Mutating a nanobody against a Vibrio ishigakensis antitoxin domain

The target was the antitoxin Xre/MbcA/ParS-like toxin-binding domain-containing protein from Vibrio ishigakensis: MQSQLDKSIQILSTWGANASQVEAILTSEFIQSELETRTKHIIAIQECLELLFSEQKRRVEFMAKKNKSALFPTKKPLEIISSGSLHDLEEVHAKVRSMVCI

The starting binder was a 118-residue nanobody (VHH): QVQLVESGGGLVQAGGSLRLSCAASGSILRILEMGWYRQAPGKERELVAAIDIIFDDTYYADSVKGRFTISRDNAKNTVYLQMNSLKPEDTAVYYCAARTRRSSSDYWGQGTQVTVSS

Folding the sequences together gives this model.
Amino acid sequence: MQSQLDKSIQILSTWGANASQVEAILTSEFIQSELETRTKHIIAIQECLELLFSEQKRRVEFMAKKNKSALFPTKKPLEIISSGSLHDLEEVHAKVRSMVCI
Amino acid sequence: QVQLVESGGGLVQAGGSLRLSCAASGSILRILEMGWYRQAPGKERELVAAIDIIFDDTYYADSVKGRFTISRDNAKNTVYLQMNSLKPEDTAVYYCAARTRRSSSDYWGQGTQVTVSS
Repeated sequence: MQSQLDKSIQILSTWGANASQVEAILTSEFIQSELETRTKHIIAIQECLELLFSEQKRRVEFMAKKNKSALFPTKKPLEIISSGSLHDLEEVHAKVRSMVCI
Repeated sequence: QVQLVESGGGLVQAGGSLRLSCAASGSILRILEMGWYRQAPGKERELVAAIDIIFDDTYYADSVKGRFTISRDNAKNTVYLQMNSLKPEDTAVYYCAARTRRSSSDYWGQGTQVTVSS
């Protein structure tokens, strides 16, 4: 649990999240089961990005910067998940996973 | 399942221009890259130009740099190859291709003939 939380915070920071965004997504006020769910989604998103893009620069661009994909036509993925909504996190995970799978 | 339909091929005099189009349909949300390959008789199929659908970066074979331009229309899921200053050596069947994930399955169009007469 603690190492998954640390890993998830590291992933978010790598994508370019600032401290207030990390707090919105992984606030210490969430109960343990909620944090476990959120960290699993964050780690799974990163695993999908590693299958899609071999360079870390491209993963960061996809999440936070240059992303022309039809799946994210208005807001960038990091901006979406920074709402702190579990639904938004699940939606980003589902969209990114759809690029990897059938 | 992605379907690719090419158009715009034909016969042209050396120094002339043609514009190829490739329209993608079907399961297009998984496409990461689209591009053009060509195959002349007795030769292996070679990459001509590609465009990264996610990032809009373009790539060209050295033999076509400065003469060919790849572009796309996001709203139509269509990629174009503008071919200027054509040479007889550009004569080939041109294939549109789409790549999905990094370690990829490729989808191919049926090809369009480009013939450049001297």

The site took in a hydrophobic patch at target L51, L52 and F53, a helical stretch with R58, E61 and F62, the loop from K66 to L71, and the C-terminal residues S98 to I102. The binder's CDR1 began against the loop and C-terminus, CDR2 between the helix and loop, and CDR3 beside the patch. Numbering is sequential along each chain, with no antibody scheme applied. All structures, and all judgments of whether binding rose, fell or held, were computed rather than measured.

1. The first candidate carried L29W in CDR1, where the leucine had rested against target L71. With W29 present, the binder's predicted hold on the target tightened greatly. The tryptophan kept L71, reached target S98 and hydrogen bonded to its backbone. Elsewhere, binder I54 picked up target F53, and binder R101 picked up target V100. The larger ring probably helped by bridging the loop and the C-terminal helix. This became the running best.

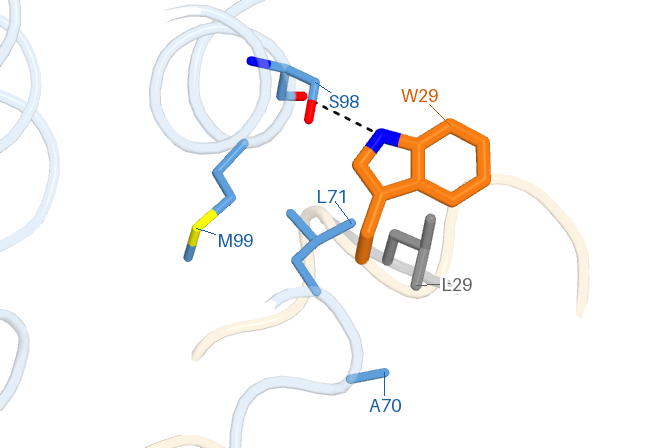
L29W near target A70, L71, S98 and M99, with the old side chain gray, the new one orange and target residues blue. Each close-up shows one of several predicted models, with close polar atoms joined by dashes; the text follows the consensus of the predictions, so the two can differ.

2. This candidate combined R30K in CDR1 with I53F, D56N and Y59F in CDR2. Binder R30 had lain against target M99, D56 had formed a salt bridge with target K68, and I53 and Y59 had only grazed target K68 and R58, respectively. Where these mutations were made, predicted affinity fell sharply. No reliable complex emerged. Losing the salt bridge may have hurt, but none of the mutations could be singled out, and all were dropped.

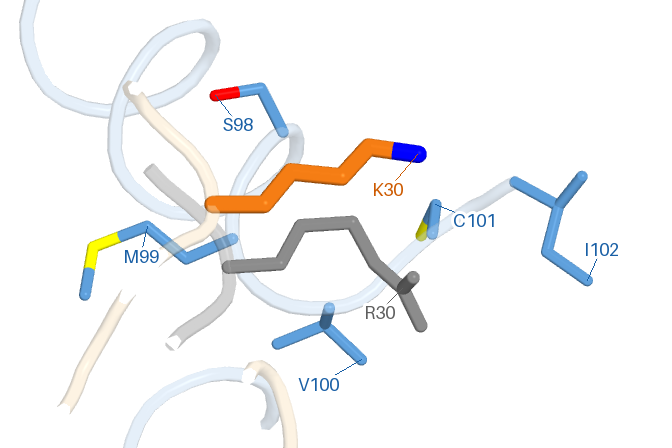
R30K beside target residues S98 to I102.

3. Next came R30S alone, replacing the arginine that lay against target M99. The prediction for this pairing was strongly unfavorable. Serine only brushed target M99 and C101, although binder I54 gained contact with M99. In this setting, the long arginine seemed to cover C-terminal surface that serine could not. R30 stayed.

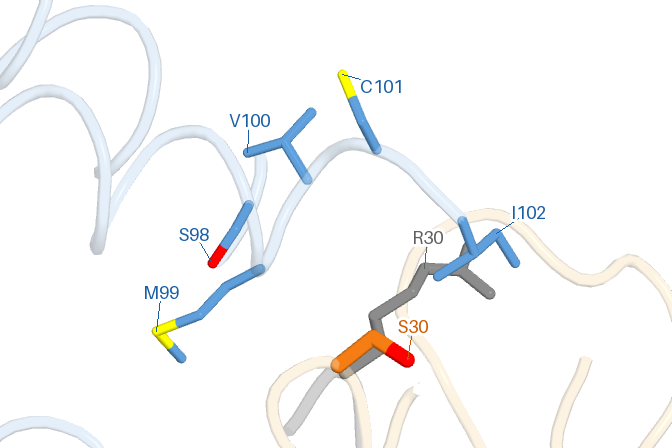
R30S with the target's C-terminal residues, S98 to I102.

4. F55I in CDR2 was paired with R101M in CDR3. Binder F55 had nestled among target F53, R58, E61, F62 and K66, with a backbone hydrogen bond to K66, while R101 had touched target L51 and V100. For predicted binding, the pair was highly detrimental. The candidate could not be placed with confidence and was discarded. Isoleucine may have been a poor substitute for a flat ring among aromatic neighbors, though R101M could also have contributed.

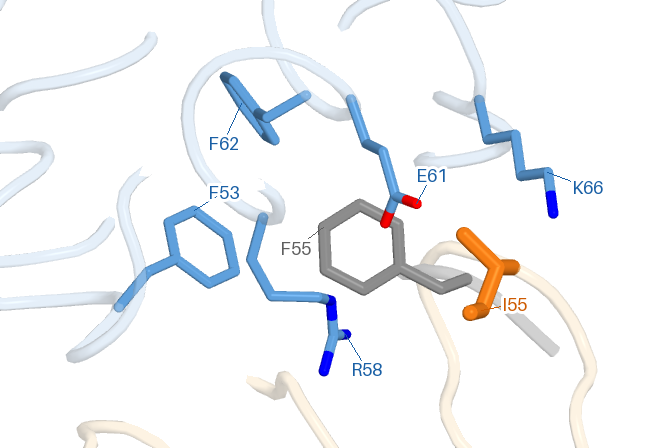
F55I among target F53, R58, E61, F62 and K66.

5. This candidate changed CDR3 with R102L and S105G. Neither old residue had a consistent target contact in the running best. When it came to this pair, predicted binding got better. Binder L102 settled against target L51, L52, F53 and S54 and made a backbone-to-backbone hydrogen bond with L51, while G105 made no lasting contact. Leucine plausibly suited the greasy patch better than a charged arginine, but glycine might also have helped the loop bend. Both entered the running best.

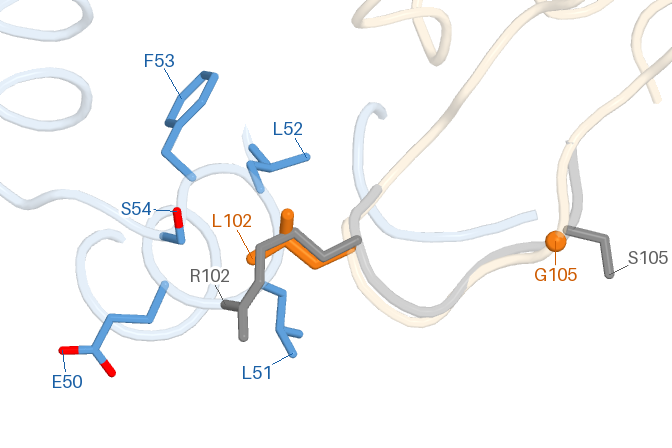
R102L and S105G, with target residues E50 to S54.

6. R30S was tried on the updated binder, where the arginine lay against target M99 and C101 and hydrogen bonded to the C101 backbone. With serine present, the predicted hold loosened drastically. This time there was no dependable pose. CDR1 apparently still relied on the arginine to reach the C-terminus, and R30 was kept.

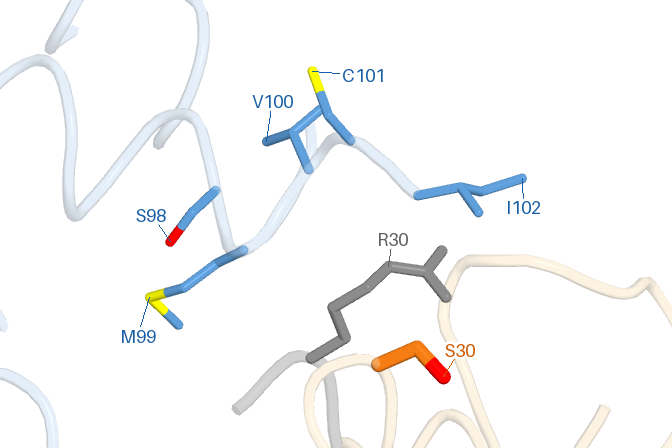
R30S next to target S98, M99, V100, C101 and I102.

7. W29F in CDR1 came with D57Q in CDR2. The tryptophan had touched target L71 and S98 and bonded to the S98 backbone, and the aspartate had formed a salt bridge with target R58. Where both were changed, predicted affinity dropped steeply. The binding position became uncertain. Phenylalanine lacks tryptophan's ring NH and glutamine lacks aspartate's charge, so either loss could have mattered. Neither mutation was retained.

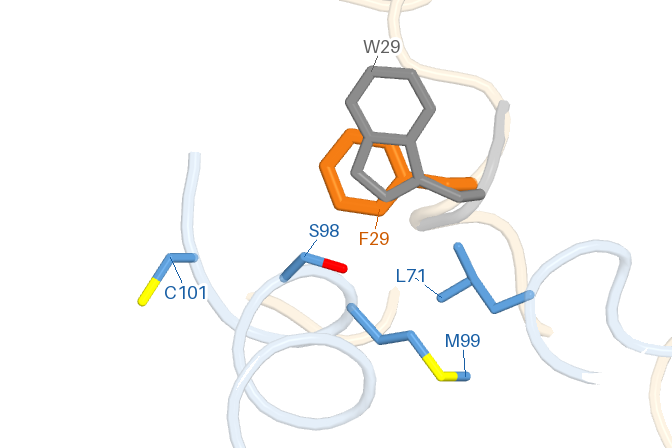
W29F overlaid on the earlier pose, with target L71, S98, M99 and C101.

8. F55L was combined with L102S. Binder F55 had sat against target F53, R58, E61 and F62, and binder L102 had covered target L51 to S54, bonding backbone to backbone with L51. The computed verdict was very unfavorable. No convincing complex formed, perhaps because hydrophobic contact was reduced in CDR2 and CDR3 at once. The running best stood.

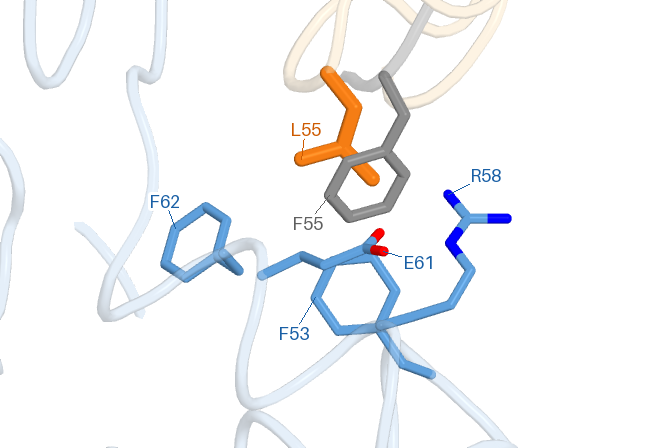
F55L among target F53, R58, E61 and F62.

9. S27Y changed a CDR1 serine that had no regular contact with the target. For predicted binding, this mutation was detrimental. The tyrosine found no steady partner either, and binder I54 lost its contact with target N67. The contacts did not really explain the decline, and the mutation was set aside.

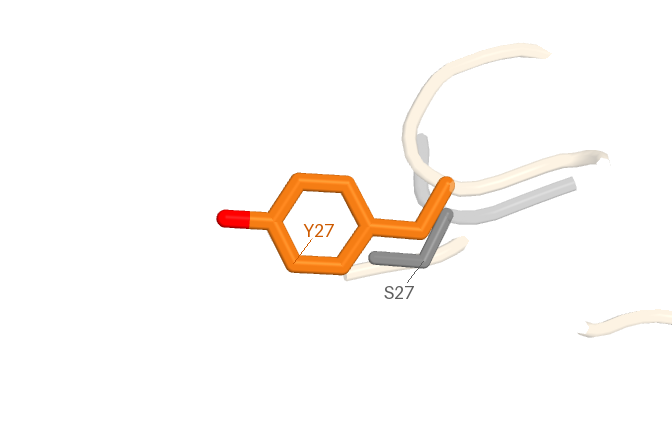
S27Y, with no target residue close enough to be drawn.

10. This candidate combined S27Y, R30S, I53L and R101H. Binder S27 had been free of steady contacts, R30 had held target M99 and C101, I53 had grazed target K68, and R101 had touched target V100. When it came to this combination, predicted binding improved. Y27 now hydrogen bonded to the target S98 backbone and lay against target C101 and I102, while S30 and L53 made only glancing contacts. Binder H101 spanned target L51, L52 and V100, and framework residues R72 and N74 bonded to the target K68 backbone. W29 lost its hydrogen bond, and I54 traded target N67 and S69 for M99. S27Y and R30S had each hurt alone, so shrinking residue 30 may have let tyrosine take over the C-terminus, although R101H and I53L could share the credit. The whole set was carried forward.

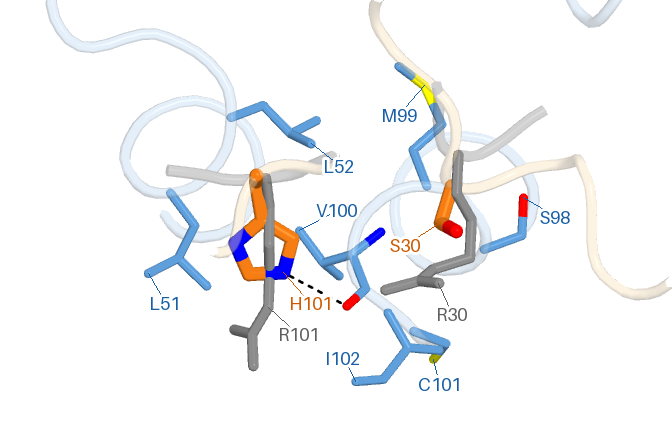
R30S and R101H with target L51, L52 and S98 to I102.

11. W29Y replaced the tryptophan lying against target L71 and S98. With tyrosine present, the predicted hold stayed about the same. Y29 kept only L71, and binder Y27 lost its bond to target S98 and its contact with C101. Covering L71 with an aromatic ring seemed sufficient here, though why the losses cost so little was unclear. The running best kept W29.

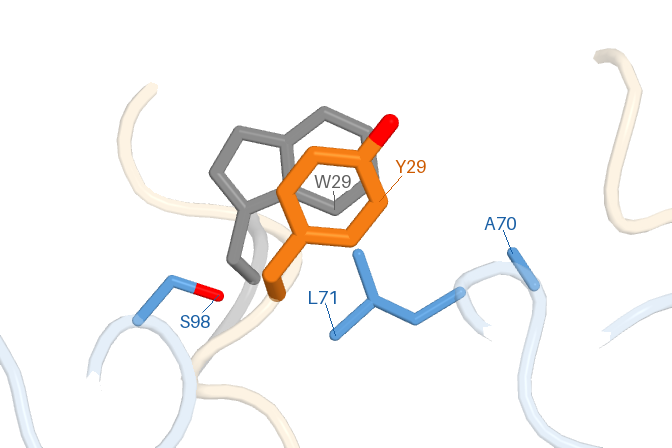
W29Y beside target A70, L71 and S98.

12. I54F changed a CDR2 isoleucine that sat against target F53, F62 and M99 and shared a backbone hydrogen bond with target K68. Where this mutation was made, predicted affinity fell a long way. Yet phenylalanine kept all those contacts and added target S69. Binder F55, D56 and T100 also gained contacts, while N74 lost target A70. The contacts did not account for the result, though the bigger ring may have strained a snug pocket. I54 stayed.

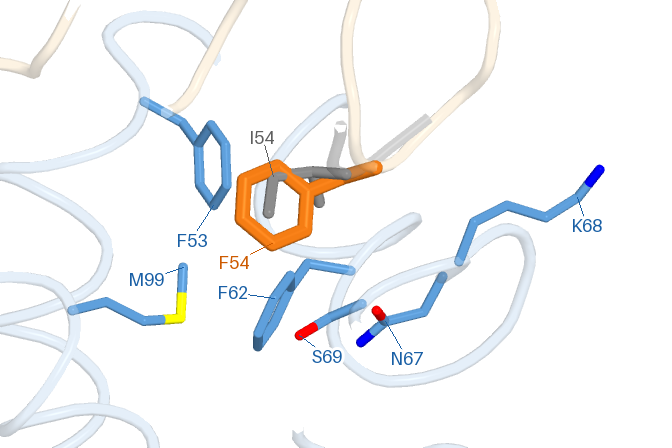
I54F among target F53, F62, N67, K68, S69 and M99.

13. S30M was paired with D57Y. Binder S30 had skimmed the target's C-terminus, and D57 had formed salt bridges with target R58 and K66. The prediction was heavily unfavorable. M30 lay against target C101 and I102, while Y57 leaned on target R58 and hydrogen bonded to R58 and E61. Binder W29 and H101 gained hydrogen bonds, but Y27 lost target S98 and C101, and N74 lost A70. Methionine may have crowded Y27, and neutral tyrosine may have been a poor trade for a charge. Both were dropped.

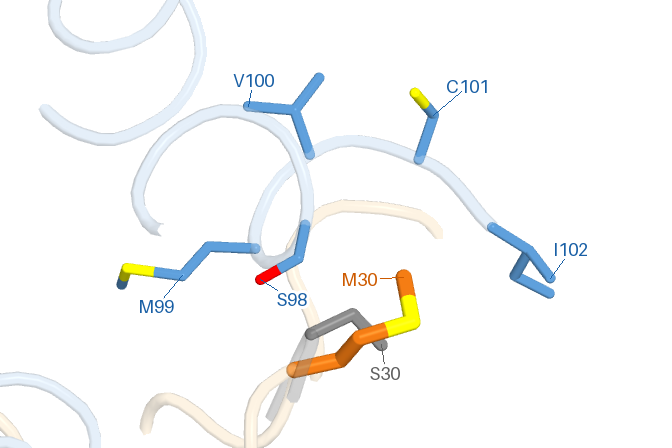
S30M beside target residues S98 to I102.

14. This candidate carried Y27S, W29L, L53G and F55V. Binder Y27 had held target S98, C101 and I102, W29 had touched L71 and S98, L53 had grazed K68 and S69, and F55 had occupied its site by target F53 and F62. For predicted binding, the set was severely detrimental. The binder adopted a different pose, with V55 against target I80, D88 and E91, the L29 backbone bonded to target K95, G53 barely reaching K95, and S27 unengaged. Removing so much aromatic surface probably left too little to secure the original site. Nothing was kept.

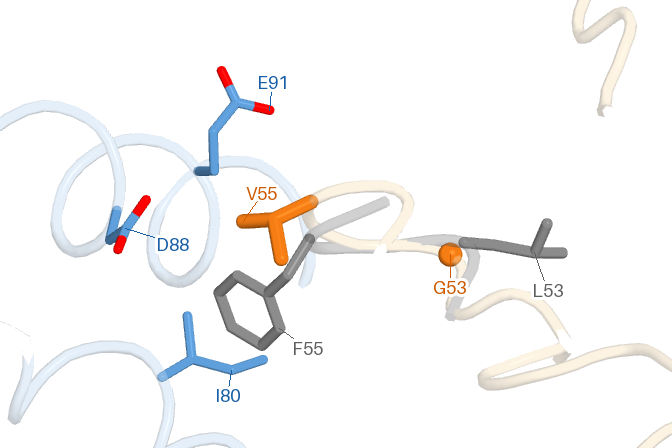
F55V and L53G, with the two binders superimposed, near target I80, D88 and E91.

15. Y27D, L53Q, F55E and L102W came together. Binder Y27 had engaged the C-terminus, L53 had skimmed the target loop, F55 had sat by target F53 and F62, and L102 by this stage touched target I102. With this set, predicted binding got much worse. No trustworthy pose was found. Putting acids where rings had been sheltered was a plausible cause, especially near target E61, but the effects could not be separated. The running best was unchanged.

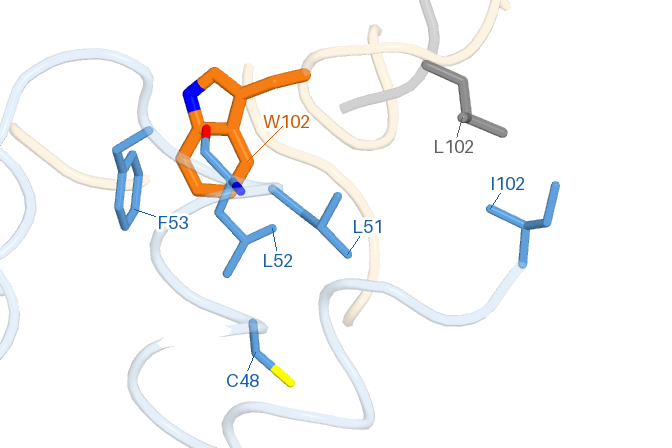
L102W overlaid on the earlier pose, with target C48, L51, L52, F53 and I102.

16. This candidate had Y27K, S30G, I54V and F55H. Binder Y27 had gripped the C-terminus and S30 had brushed it, while I54 and F55 had both pressed against target F53 and F62. With these mutations present, the predicted hold weakened greatly. The complex had no well-defined arrangement. Even fairly conservative changes at 54 and 55 may have thinned the hydrophobic center, though losing Y27 could have mattered as much. None was adopted.

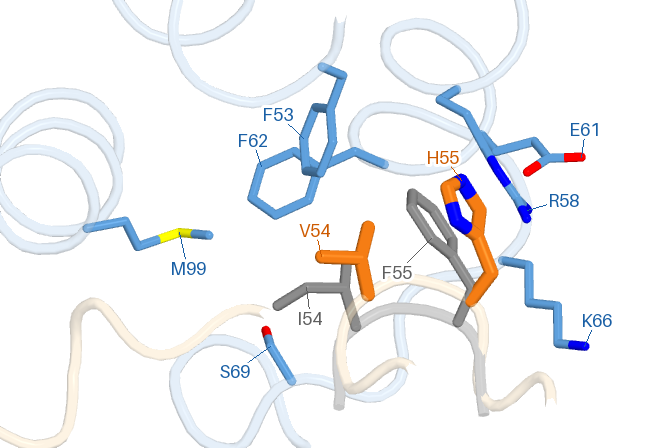
I54V and F55H overlaid on the earlier pose, with target F53, R58, E61, F62, K66, S69 and M99.

17. H101N replaced the CDR3 histidine that spanned target L51, L52 and V100. Where asparagine was introduced, predicted affinity slipped badly. N101 kept only L52 and added a hydrogen bond to the target C101 backbone. Binder S30 and T100 moved against C101, while Y27 lost it and L102 lost target I102. The small amide probably could not cover the hydrophobic surface as the ring had. H101 stayed.

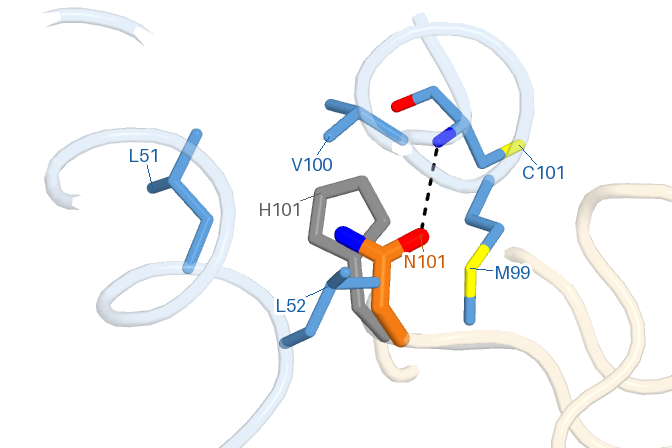
H101N with target L51, L52, M99, V100 and C101.

The best design overall was candidate 10, carrying S27Y, L29W, R30S, I53L, R101H, R102L and S105G. It had a confidently modelled interface and was predicted to bind far better than the start.

Its sequence was: QVQLVESGGGLVQAGGSLRLSCAASGYIWSILEMGWYRQAPGKERELVAAIDLIFDDTYYADSVKGRFTISRDNAKNTVYLQMNSLKPEDTAVYYCAARTHLSSGDYWGQGTQVTVSS

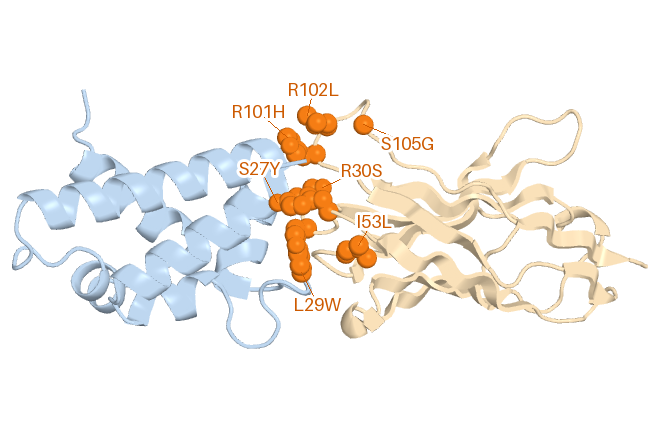
The whole final complex, with the target pale blue, the binder pale orange and side chains that differ from the start as orange spheres.

For this target, the predictions favored a hydrophobic center of binder I54 and F55 against target F53 and F62. Phenylalanine was a poor fit at 54, and every candidate that replaced F55 fared far worse, though always with other mutations present. Beside that center, they favored keeping binder D57 opposite target R58 and K66, again on evidence from combined mutations. The target K68 backbone supplied hydrogen bonds to both CDR2 and the framework.

In CDR1, they favored a large aromatic at 29 over target L71, with tyrosine matching tryptophan in the final setting. The C-terminus seemed to need a long side chain reaching it, either R30 or Y27 accompanied by a small residue at 30. In CDR3, they favored histidine over asparagine at 101, across target L51, L52 and V100, and leucine at 102, which arrived together with G105.

The things to avoid were stripping aromatic surface, neutralizing the CDR2 aspartates, and making S27Y or R30S in isolation. Extra contacts alone did not guarantee better predicted binding.